The target was a ribose-phosphate pyrophosphokinase-like domain-containing protein from Vulcanisaeta.

Target sequence: MVGSSLIVAKYLVASFPWSSDVGIDVANALGLTHVVLETKQFPDGESYVRYPVDVSTYDGLILIQRAYPEQNTRLIQAMLAIHAARDLGVKHVHVILPYLPTQGRTGGLGTVSQ

Starting antibody Fv: VH: QVQLVQSGAEVKKPGSSVKVSCKASGGPILLSAISWVRQAPGQGLEWMGWIFPLFDQKNYAQKFQGRVIITADESSNTAYMELNSLKSEDTAVYYCAKTLLYFKNDNGEETPNDGEIWGQGTMVTVSS VL: DIVLTQTPLSLPVSLGDQASISCRSSQSLLDSNGNNFLHWYLQKPGQSPKLLIYKASNRDSGVPDRFSGSGSGTDFTLKISRVEAEDLGVYFCSQDLPNYPETFGAGTKLELK

Predicted structure:
């Protein structure tokens, strides 16, 4: 082992259904549990997001959301998931927004903290 | 399996700077904690610092504070270590390494999620 | 900084011998959860260090069972039950106790008599 060991708090990986393939890959890479968020779209266009587990037992959350297509809707869903986690007492929320592949470039992962 | 490939050997003059790269493959550097360690010829190992991009965290050993800059570039999947104001005592092989992570699982147990991987090393020679 | 003192600094052996290397820490490496933040590495000539033992006694993947680690707190031992030619090189202990900078022992050179 080189460098400081990360004796880290309990973390959960959560993804939206259309982002679950990335969520599974991230969770496997970090050795963490993965869950898929429950979503509803009401007739007036409002979105509802729910965690399928009790997230209040976790110190941190890694949230996965592809923001394409329908970028505005998906970003709002991510904000709702962040807000819900914070209301439930989760202290650290890290958001991964997978990028779409571009010609001649490999797809990457970007982060938005807090 | 993550692999780390470092940039080639460098010869530097005193007072200059060096920037060593550490390119990851087989996994994103965003999800890796990367440490930098050096070894002067015939000497032991000396930890310099680390970075964990996912958590936006980095730390430097006190000896190198103010002279070392450790960064990561997610788009190129590469970590960097820059050492400024080089002296002859900085002549060493510089290693990057992906460290073990010990997250708690659902049972509250702390187990490593992956193996520790080292780059091949980069010789930096500082001479006048 | 936490100082790790290895003994001996040089350990001449014959193939097939048992070898024993000591690492002593200037302070306890044991946390409240029962973990010892002490690790062992082998560096063969011209190679980068390779992890052998993590948290005092756990063999890393692919490490032969002739390697074993023991000890707790401040005193730790690495043993090789039957030295083979591929085991020659320099052995380092390291510590990474949380909230302390990582440090290494000076190394023990395992070499043929």
């Amino acid at each position: 082992m080189v460098g400081s060991s990360l004796i880290v708090a309990k973390y959960l990986v959560a993804s939206f259904p259309w982002s679950s393939d990335v969520g599974i890959d991230v969770a496997n890479a970090l050795g963490l549990t993965h869950v898929v968020l429950e979503t509803k779209q009401f007739p007036d266009g409002e979105s509802y997001v729910r965690y399928p587990v009790d997230v209040s037992t976790y110190d941190g959350l890694i949230l996965i959301q592809r923001a394409y297509p329908e970028q505005n809707t998906r970003l709002i869903q991510a904000m709702l998931a962040i807000h819900a986690a914070r209301d439930l007492g989760v202290k650290h929320v890290h958001v991964i927004l997978p990028y779409l592949p571009t010609q001649g470039r490999t797809g990457g992962l970007g982060t938005v903290s807090q | 399996q993550v692999q780390l490939v470092q940039s080639g050997a460098e010869v530097k003059k005193p007072g200059s700077s060096v920037k060593v790269s550490c390119k990851a493959s087989g996994g994103p550097i965003l999800l890796s904690a990367i440490s930098w360690v050096r070894q002067a010829p015939g000497q032991g190992l000396e930890w310099m610092g680390w970075i964990f991009p996912l958590f936006d965290q980095k730390n430097y050993a006190q000896k190198f504070q103010g002279r070392v800059i450790i960064t990561a570039d997610e788009s190129s999947n590469t970590a960097y270590m820059e050492l400024n104001s080089l002296k002859s005592e900085d002549t060493a092989v510089y290693y990057c390494a992906k460290t073990l992570l010990y997250f708690k699982n659902d049972n509250g147990e702390e187990t490593p999620n992956d193996g520790e991987i080292w780059g091949q090393g980069t010789m930096v020679t500082v001479s006048s | 900084d936490i100082v790790l003192t290895q003994t001996p600094l040089s350990l001449p052996v014959s193939l097939g011998d048992q070898a024993s290397i000591s690492c002593r820490s200037s302070q306890s490496l044991l946390d409240s959860n029962g973990n010892n933040f002490l690790h062992w590495y082998l560096q063969k000539p011209g190679q980068s260090p390779k992890l052998l033992i993590y948290k005092a006694s756990n063999r890393d993947s692919g490490v032969p069972d002739r390697f074993s680690g023991s000890g707790s707190g401040t005193d730790f031992t690495l043993k090789i039950s039957r030295v083979e030619a591929e085991d020659l090189g320099v052995y380092f202990c390291s510590q990474d106790l949380p909230n302390y900078p990582e440090t290494f022992g000076a190394g023990t050179k395992l070499e043929l008599k």

All structures and effects on binding were computed rather than measured, and may be mistaken.

The first step put aspartate in place of heavy-chain Thr99 and glutamate in place of heavy-chain Lys104, numbering each chain sequentially. The threonine had grazed target Ser4, and the lysine had rested against target Lys10. In short, binding was likely unchanged, and the starting design remained the parent sequence. Asp99 found no steady partner, while Glu104 only brushed target Ala9 and Lys10, forming no salt bridge despite its complementary charge.

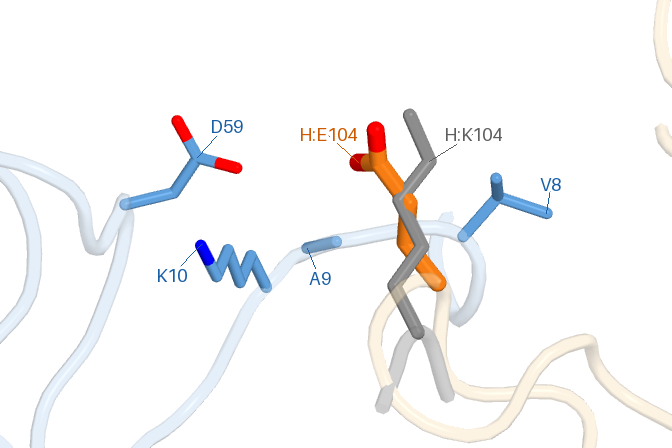
Glutamate (orange) in place of heavy-chain Lys104 (gray), with target Val8, Ala9, Lys10 and Asp59 (blue). These views use one predicted model apiece and draw its polar contacts as dashes; a bond that most other predictions lack is treated as absent in the text.

The second step placed tyrosine at light-chain Asp60 and glutamate at light-chain Asn99, neither of which had steadily touched the target. The pair probably left the antibody binding more tightly, and it entered the parent sequence. Tyr60 made no lasting contact, and Glu99 skimmed target Met1, Val2 and Gly3. Elsewhere, heavy-chain Leu54 gained packing against target Ile62, while light-chain Phe37 lost target Ile7. Such faint direct contacts did not explain the gain.

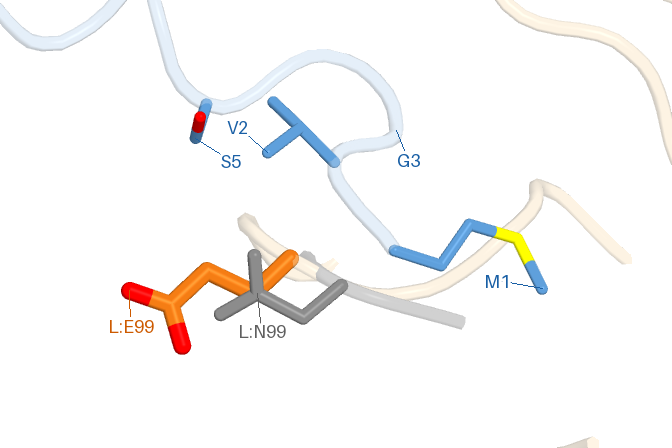
Glutamate in place of light-chain Asn99, with target Met1, Val2, Gly3 and Ser5.

Next came phenylalanine in place of heavy-chain Leu54, which had lain against target Ile62 and Ile96, and leucine in place of light-chain Tyr100, which had grazed target Gly3 and Ser4. The prediction was a much worse binder. Phe54 additionally reached target His94 and Thr111, but light-chain Leu100 held no contact, the pose shifted, and heavy-chain Pro28 and Leu30 lost packing. The larger ring may have displaced its neighbours, though the missing tyrosine could also have mattered.

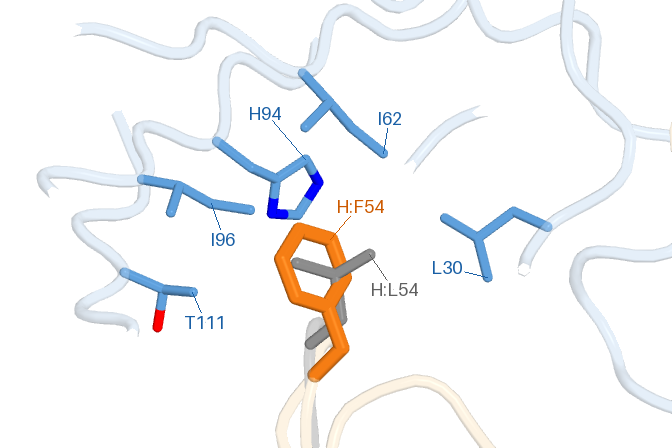
Phenylalanine in place of heavy-chain Leu54, with target Ile62, His94, Ile96 and Thr111.

The fourth step tried serine in place of the same Leu54, with tryptophan in place of heavy-chain Leu101, which had contacted target Leu30. Predicted affinity fell far below that of the parent sequence. The complex could not be modelled reliably, so lost hydrophobic contact and crowding by tryptophan remained conjectures.

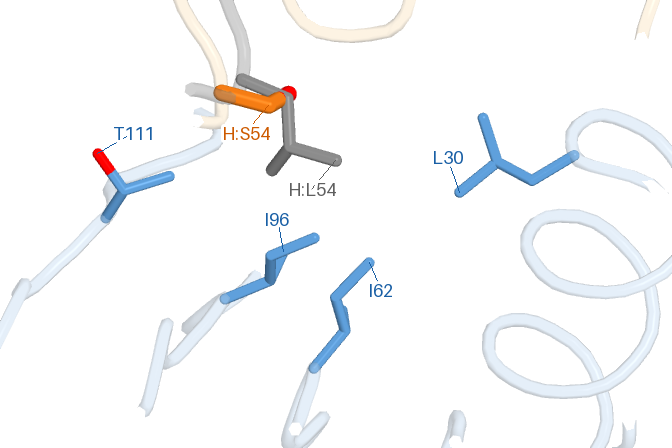
Serine in place of heavy-chain Leu54, with target Leu30, Ile62, Ile96 and Thr111.

The fifth step put phenylalanine in place of heavy-chain Tyr102, which had brushed target Ile7 and Val8, and glutamate in place of heavy-chain Asp106, the salt-bridge partner of target Lys10. These replacements presumably left binding on par with the parent sequence, which was retained. Phe102 leaned on target Val2, and Glu106 hydrogen-bonded to target Tyr58, perhaps an even trade for the salt bridge.

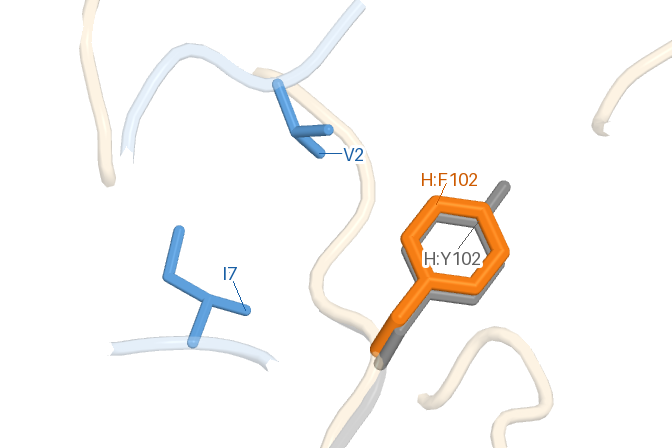
Phenylalanine in place of heavy-chain Tyr102, with target Val2 and Ile7.

Phenylalanine in place of heavy-chain Tyr102 was then paired with a return to asparagine at light-chain Glu99, which had skimmed target Met1 through Gly3. Modelled association was about as favorable as before, and neither replacement was kept. Both new residues touched the target only lightly, suggesting that neither the tyrosine hydroxyl nor the glutamate charge was essential.

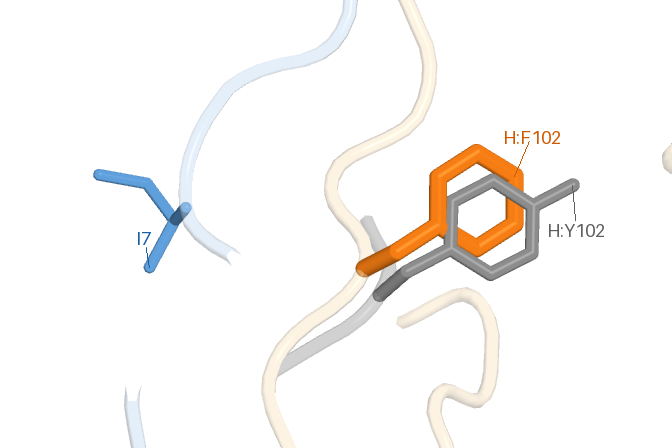
Phenylalanine in place of heavy-chain Tyr102, with target Ile7.

The seventh step combined serine in place of heavy-chain Leu54 with leucine in place of heavy-chain Lys104. Leu54 had covered target Ile62 and Ile96, while the lysine had lain along target Val8 and Lys10, bonding backbone to backbone with Ala9. The short version was likely much worse binding. No dependable pose emerged, but the serine shared with the fourth step hinted that a small polar group suited the isoleucine patch poorly.

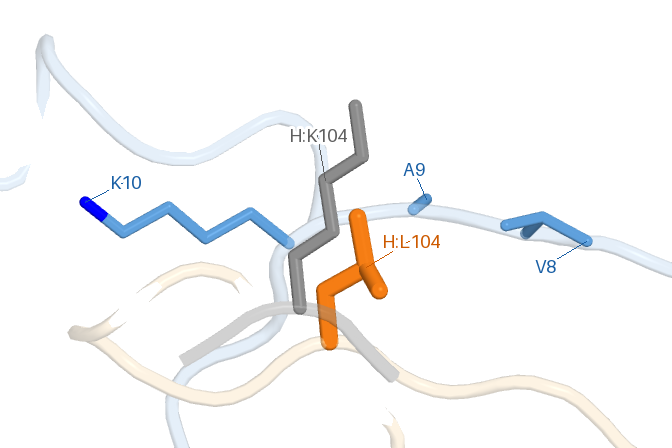
Leucine in place of heavy-chain Lys104, with target Val8, Ala9 and Lys10.

The eighth step introduced isoleucine in place of heavy-chain Leu54 on that patch, and phenylalanine in place of heavy-chain Leu31, which had met Val26 on a target helix. The antibody probably bound far less tightly, and again its placement was uncertain. Both replacements preserved hydrophobicity, so branching or bulk was the more plausible cause.

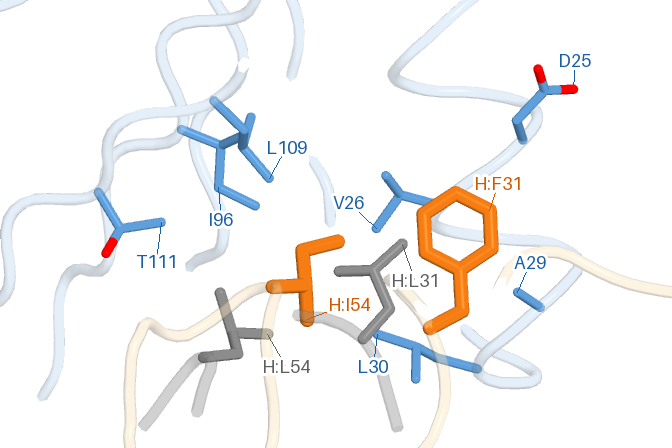
Isoleucine and phenylalanine in place of heavy-chain Leu54 and Leu31, respectively, with target Val26, Ala29, Leu30 and Ile96.

The ninth step put leucine in place of heavy-chain Pro28, which had rested on target Leu109, and arginine in place of heavy-chain Tyr102, in loose contact with target Ile7 and Val8. The result was a better predicted binder, which became the parent sequence. In a shifted pose, Leu28 merely grazed target Leu109, but Arg102 packed against target Leu6 and formed backbone-to-backbone hydrogen bonds with Ser5 and Ile7. Heavy-chain Asp106 exchanged its salt bridge for a hydrogen bond to target Thr33. Closer pairing of CDR-H3 with the target's N-terminal segment may have helped, although neither replacement was tested alone.

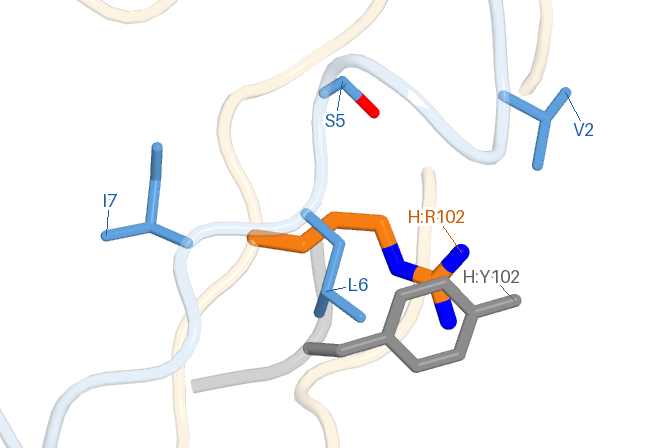
Arginine in place of heavy-chain Tyr102, with target Val2, Ser5, Leu6 and Ile7.

Asparagine in place of heavy-chain Thr111 followed, with glycine in place of light-chain Asp96. The threonine had hydrogen-bonded to the backbone of target Leu30, and the aspartate to that of target Met1 through Ser4. Computed affinity dropped steeply. The pose moved, Asn111 touched target Leu30 without the hydrogen bond, and Gly96 made no steady contact. Losing a carboxylate well suited to gathering backbone NH groups was a plausible cost.

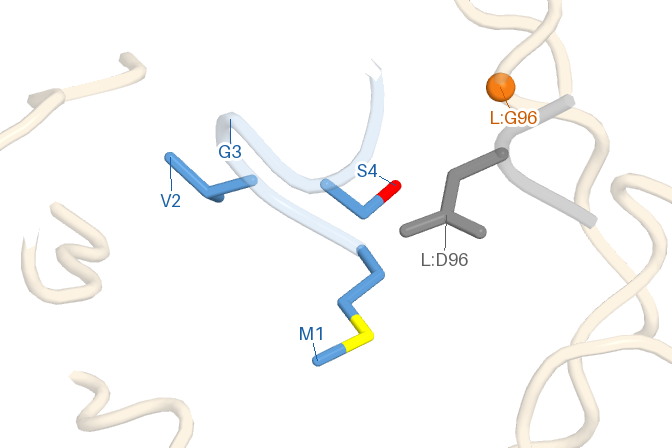
Glycine in place of light-chain Asp96, with target Met1, Val2, Gly3 and Ser4.

The eleventh step put glycine in place of heavy-chain Glu110 and aspartate in place of heavy-chain Glu116, which had packed against target Leu6 and Met1, respectively. This presumably made binding far inferior to that of the parent sequence. Gly110 lost contact, Asp116 hydrogen-bonded to the Met1 backbone, and the altered pose cost heavy-chain Leu31, Phe52 and Leu54 hydrophobic contacts. The longer side chains may have braced the target's N-terminal segment.

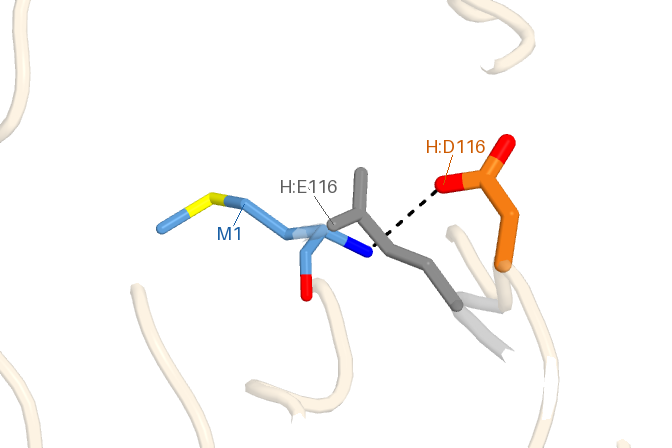
Aspartate in place of heavy-chain Glu116, with target Met1 and the old binder superimposed on the new pose.

The twelfth step tried glutamine in place of heavy-chain Leu30, which had covered target Ile96, Leu109 and Thr111, and methionine in place of light-chain Asp96, which had held the target's N-terminal backbone. Association was predicted to be strongly disfavored relative to the parent sequence. Gln30 hydrogen-bonded to target Thr111 and the Leu109 backbone, while Met96 found no stable partner. The new bonds apparently could not repay the loss of leucine packing, the carboxylate, or both.

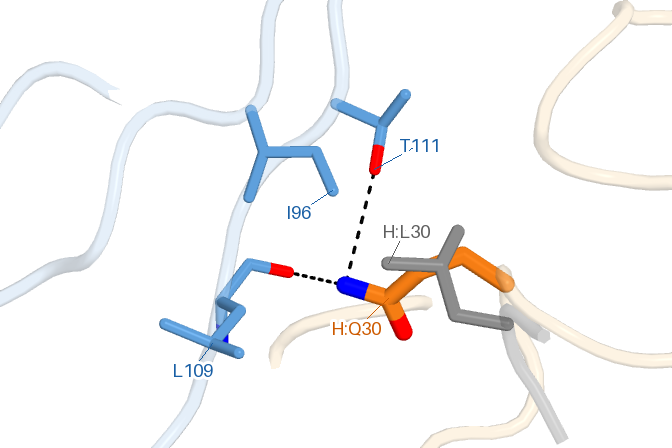
Glutamine in place of heavy-chain Leu30, with target Ile96, Leu109 and Thr111.

Isoleucine in place of heavy-chain Leu54 was next joined by glutamate in place of heavy-chain Lys104. The leucine had contacted target Ile62, Ile96 and Ser113, and the lysine target Val8 through Lys10. In brief, binding was likely much worse. The pose shifted, Ile54 kept target Ile62 and gained a backbone hydrogen bond to His94 but lost Ile96, and Glu104 disengaged. Since Glu104 had been tolerated in the first step, suspicion fell on isoleucine's branching, though the lysine might have mattered more in this parent sequence.

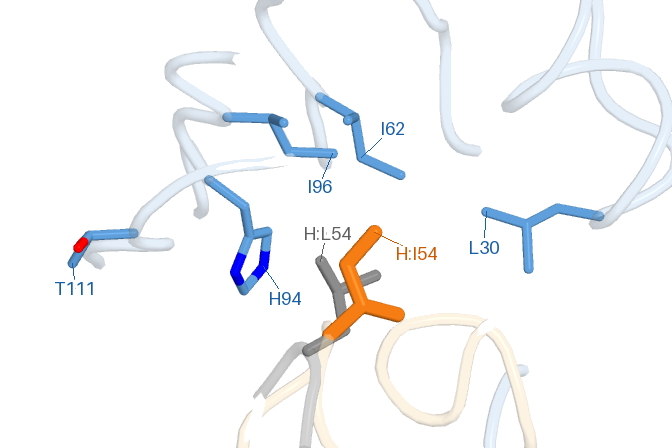
Isoleucine in place of heavy-chain Leu54, with target Ile62, His94 and Ile96.

The fourteenth step put tyrosine in place of heavy-chain Phe52 and valine in place of heavy-chain Glu110, which had rested against target Ile7 and Leu6, respectively. The antibody probably bound just as tightly, and the parent sequence stood. Tyr52 hydrogen-bonded to the backbone of target Ser4. Val110 preserved the Leu6 contact that glycine had lost, suggesting that packing mattered more there than charge.

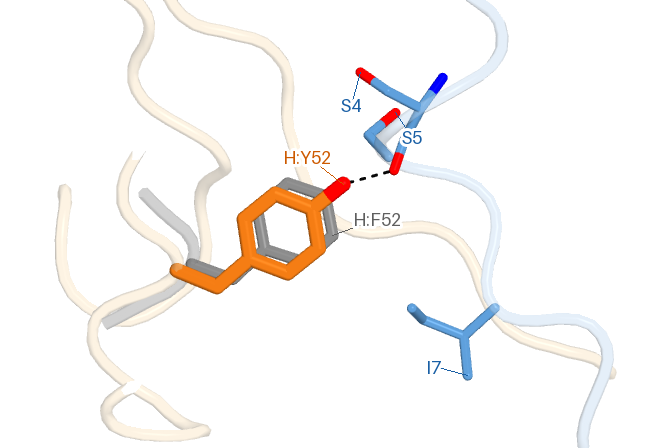
Tyrosine in place of heavy-chain Phe52, with target Ser4, Ser5 and Ile7.

The best design came from the ninth step and carried heavy-chain Leu28 and Arg102 with light-chain Tyr60 and Glu99. It was predicted to bind far better than the start, with moderate confidence in its modelled interface.

Final sequence: VH: QVQLVQSGAEVKKPGSSVKVSCKASGGLILLSAISWVRQAPGQGLEWMGWIFPLFDQKNYAQKFQGRVIITADESSNTAYMELNSLKSEDTAVYYCAKTLLRFKNDNGEETPNDGEIWGQGTMVTVSS VL: DIVLTQTPLSLPVSLGDQASISCRSSQSLLDSNGNNFLHWYLQKPGQSPKLLIYKASNRYSGVPDRFSGSGSGTDFTLKISRVEAEDLGVYFCSQDLPEYPETFGAGTKLELK

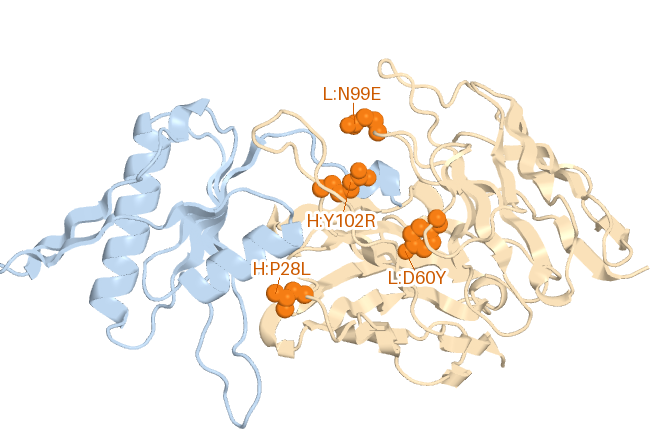
The final complex, with the target pale blue, the binder pale orange and the side chains changed from the start as orange spheres.

Against this target, the predictions favored leucines at heavy-chain positions 30, 31 and 54 over the hydrophobic surface of target Val26, Leu30, Ile62, Ile96 and Leu109. Heavy-chain Phe55 and Phe103, never varied, added aromatic packing around target Ile7 and Tyr11. The favored design also held the target's N-terminal segment through a carboxylate at light-chain position 96, backbone pairing from heavy-chain Arg102 and Lys104, and side chains at heavy-chain positions 110 and 116 large enough to pack against target Leu6 and Met1. Because replacements came in pairs, individual blame remained an inference, but the predictions argued against reshaping heavy-chain Leu54, making the hydrophobic contacts polar or bulkier, removing light-chain Asp96, or trimming heavy-chain Glu110 and Glu116 together.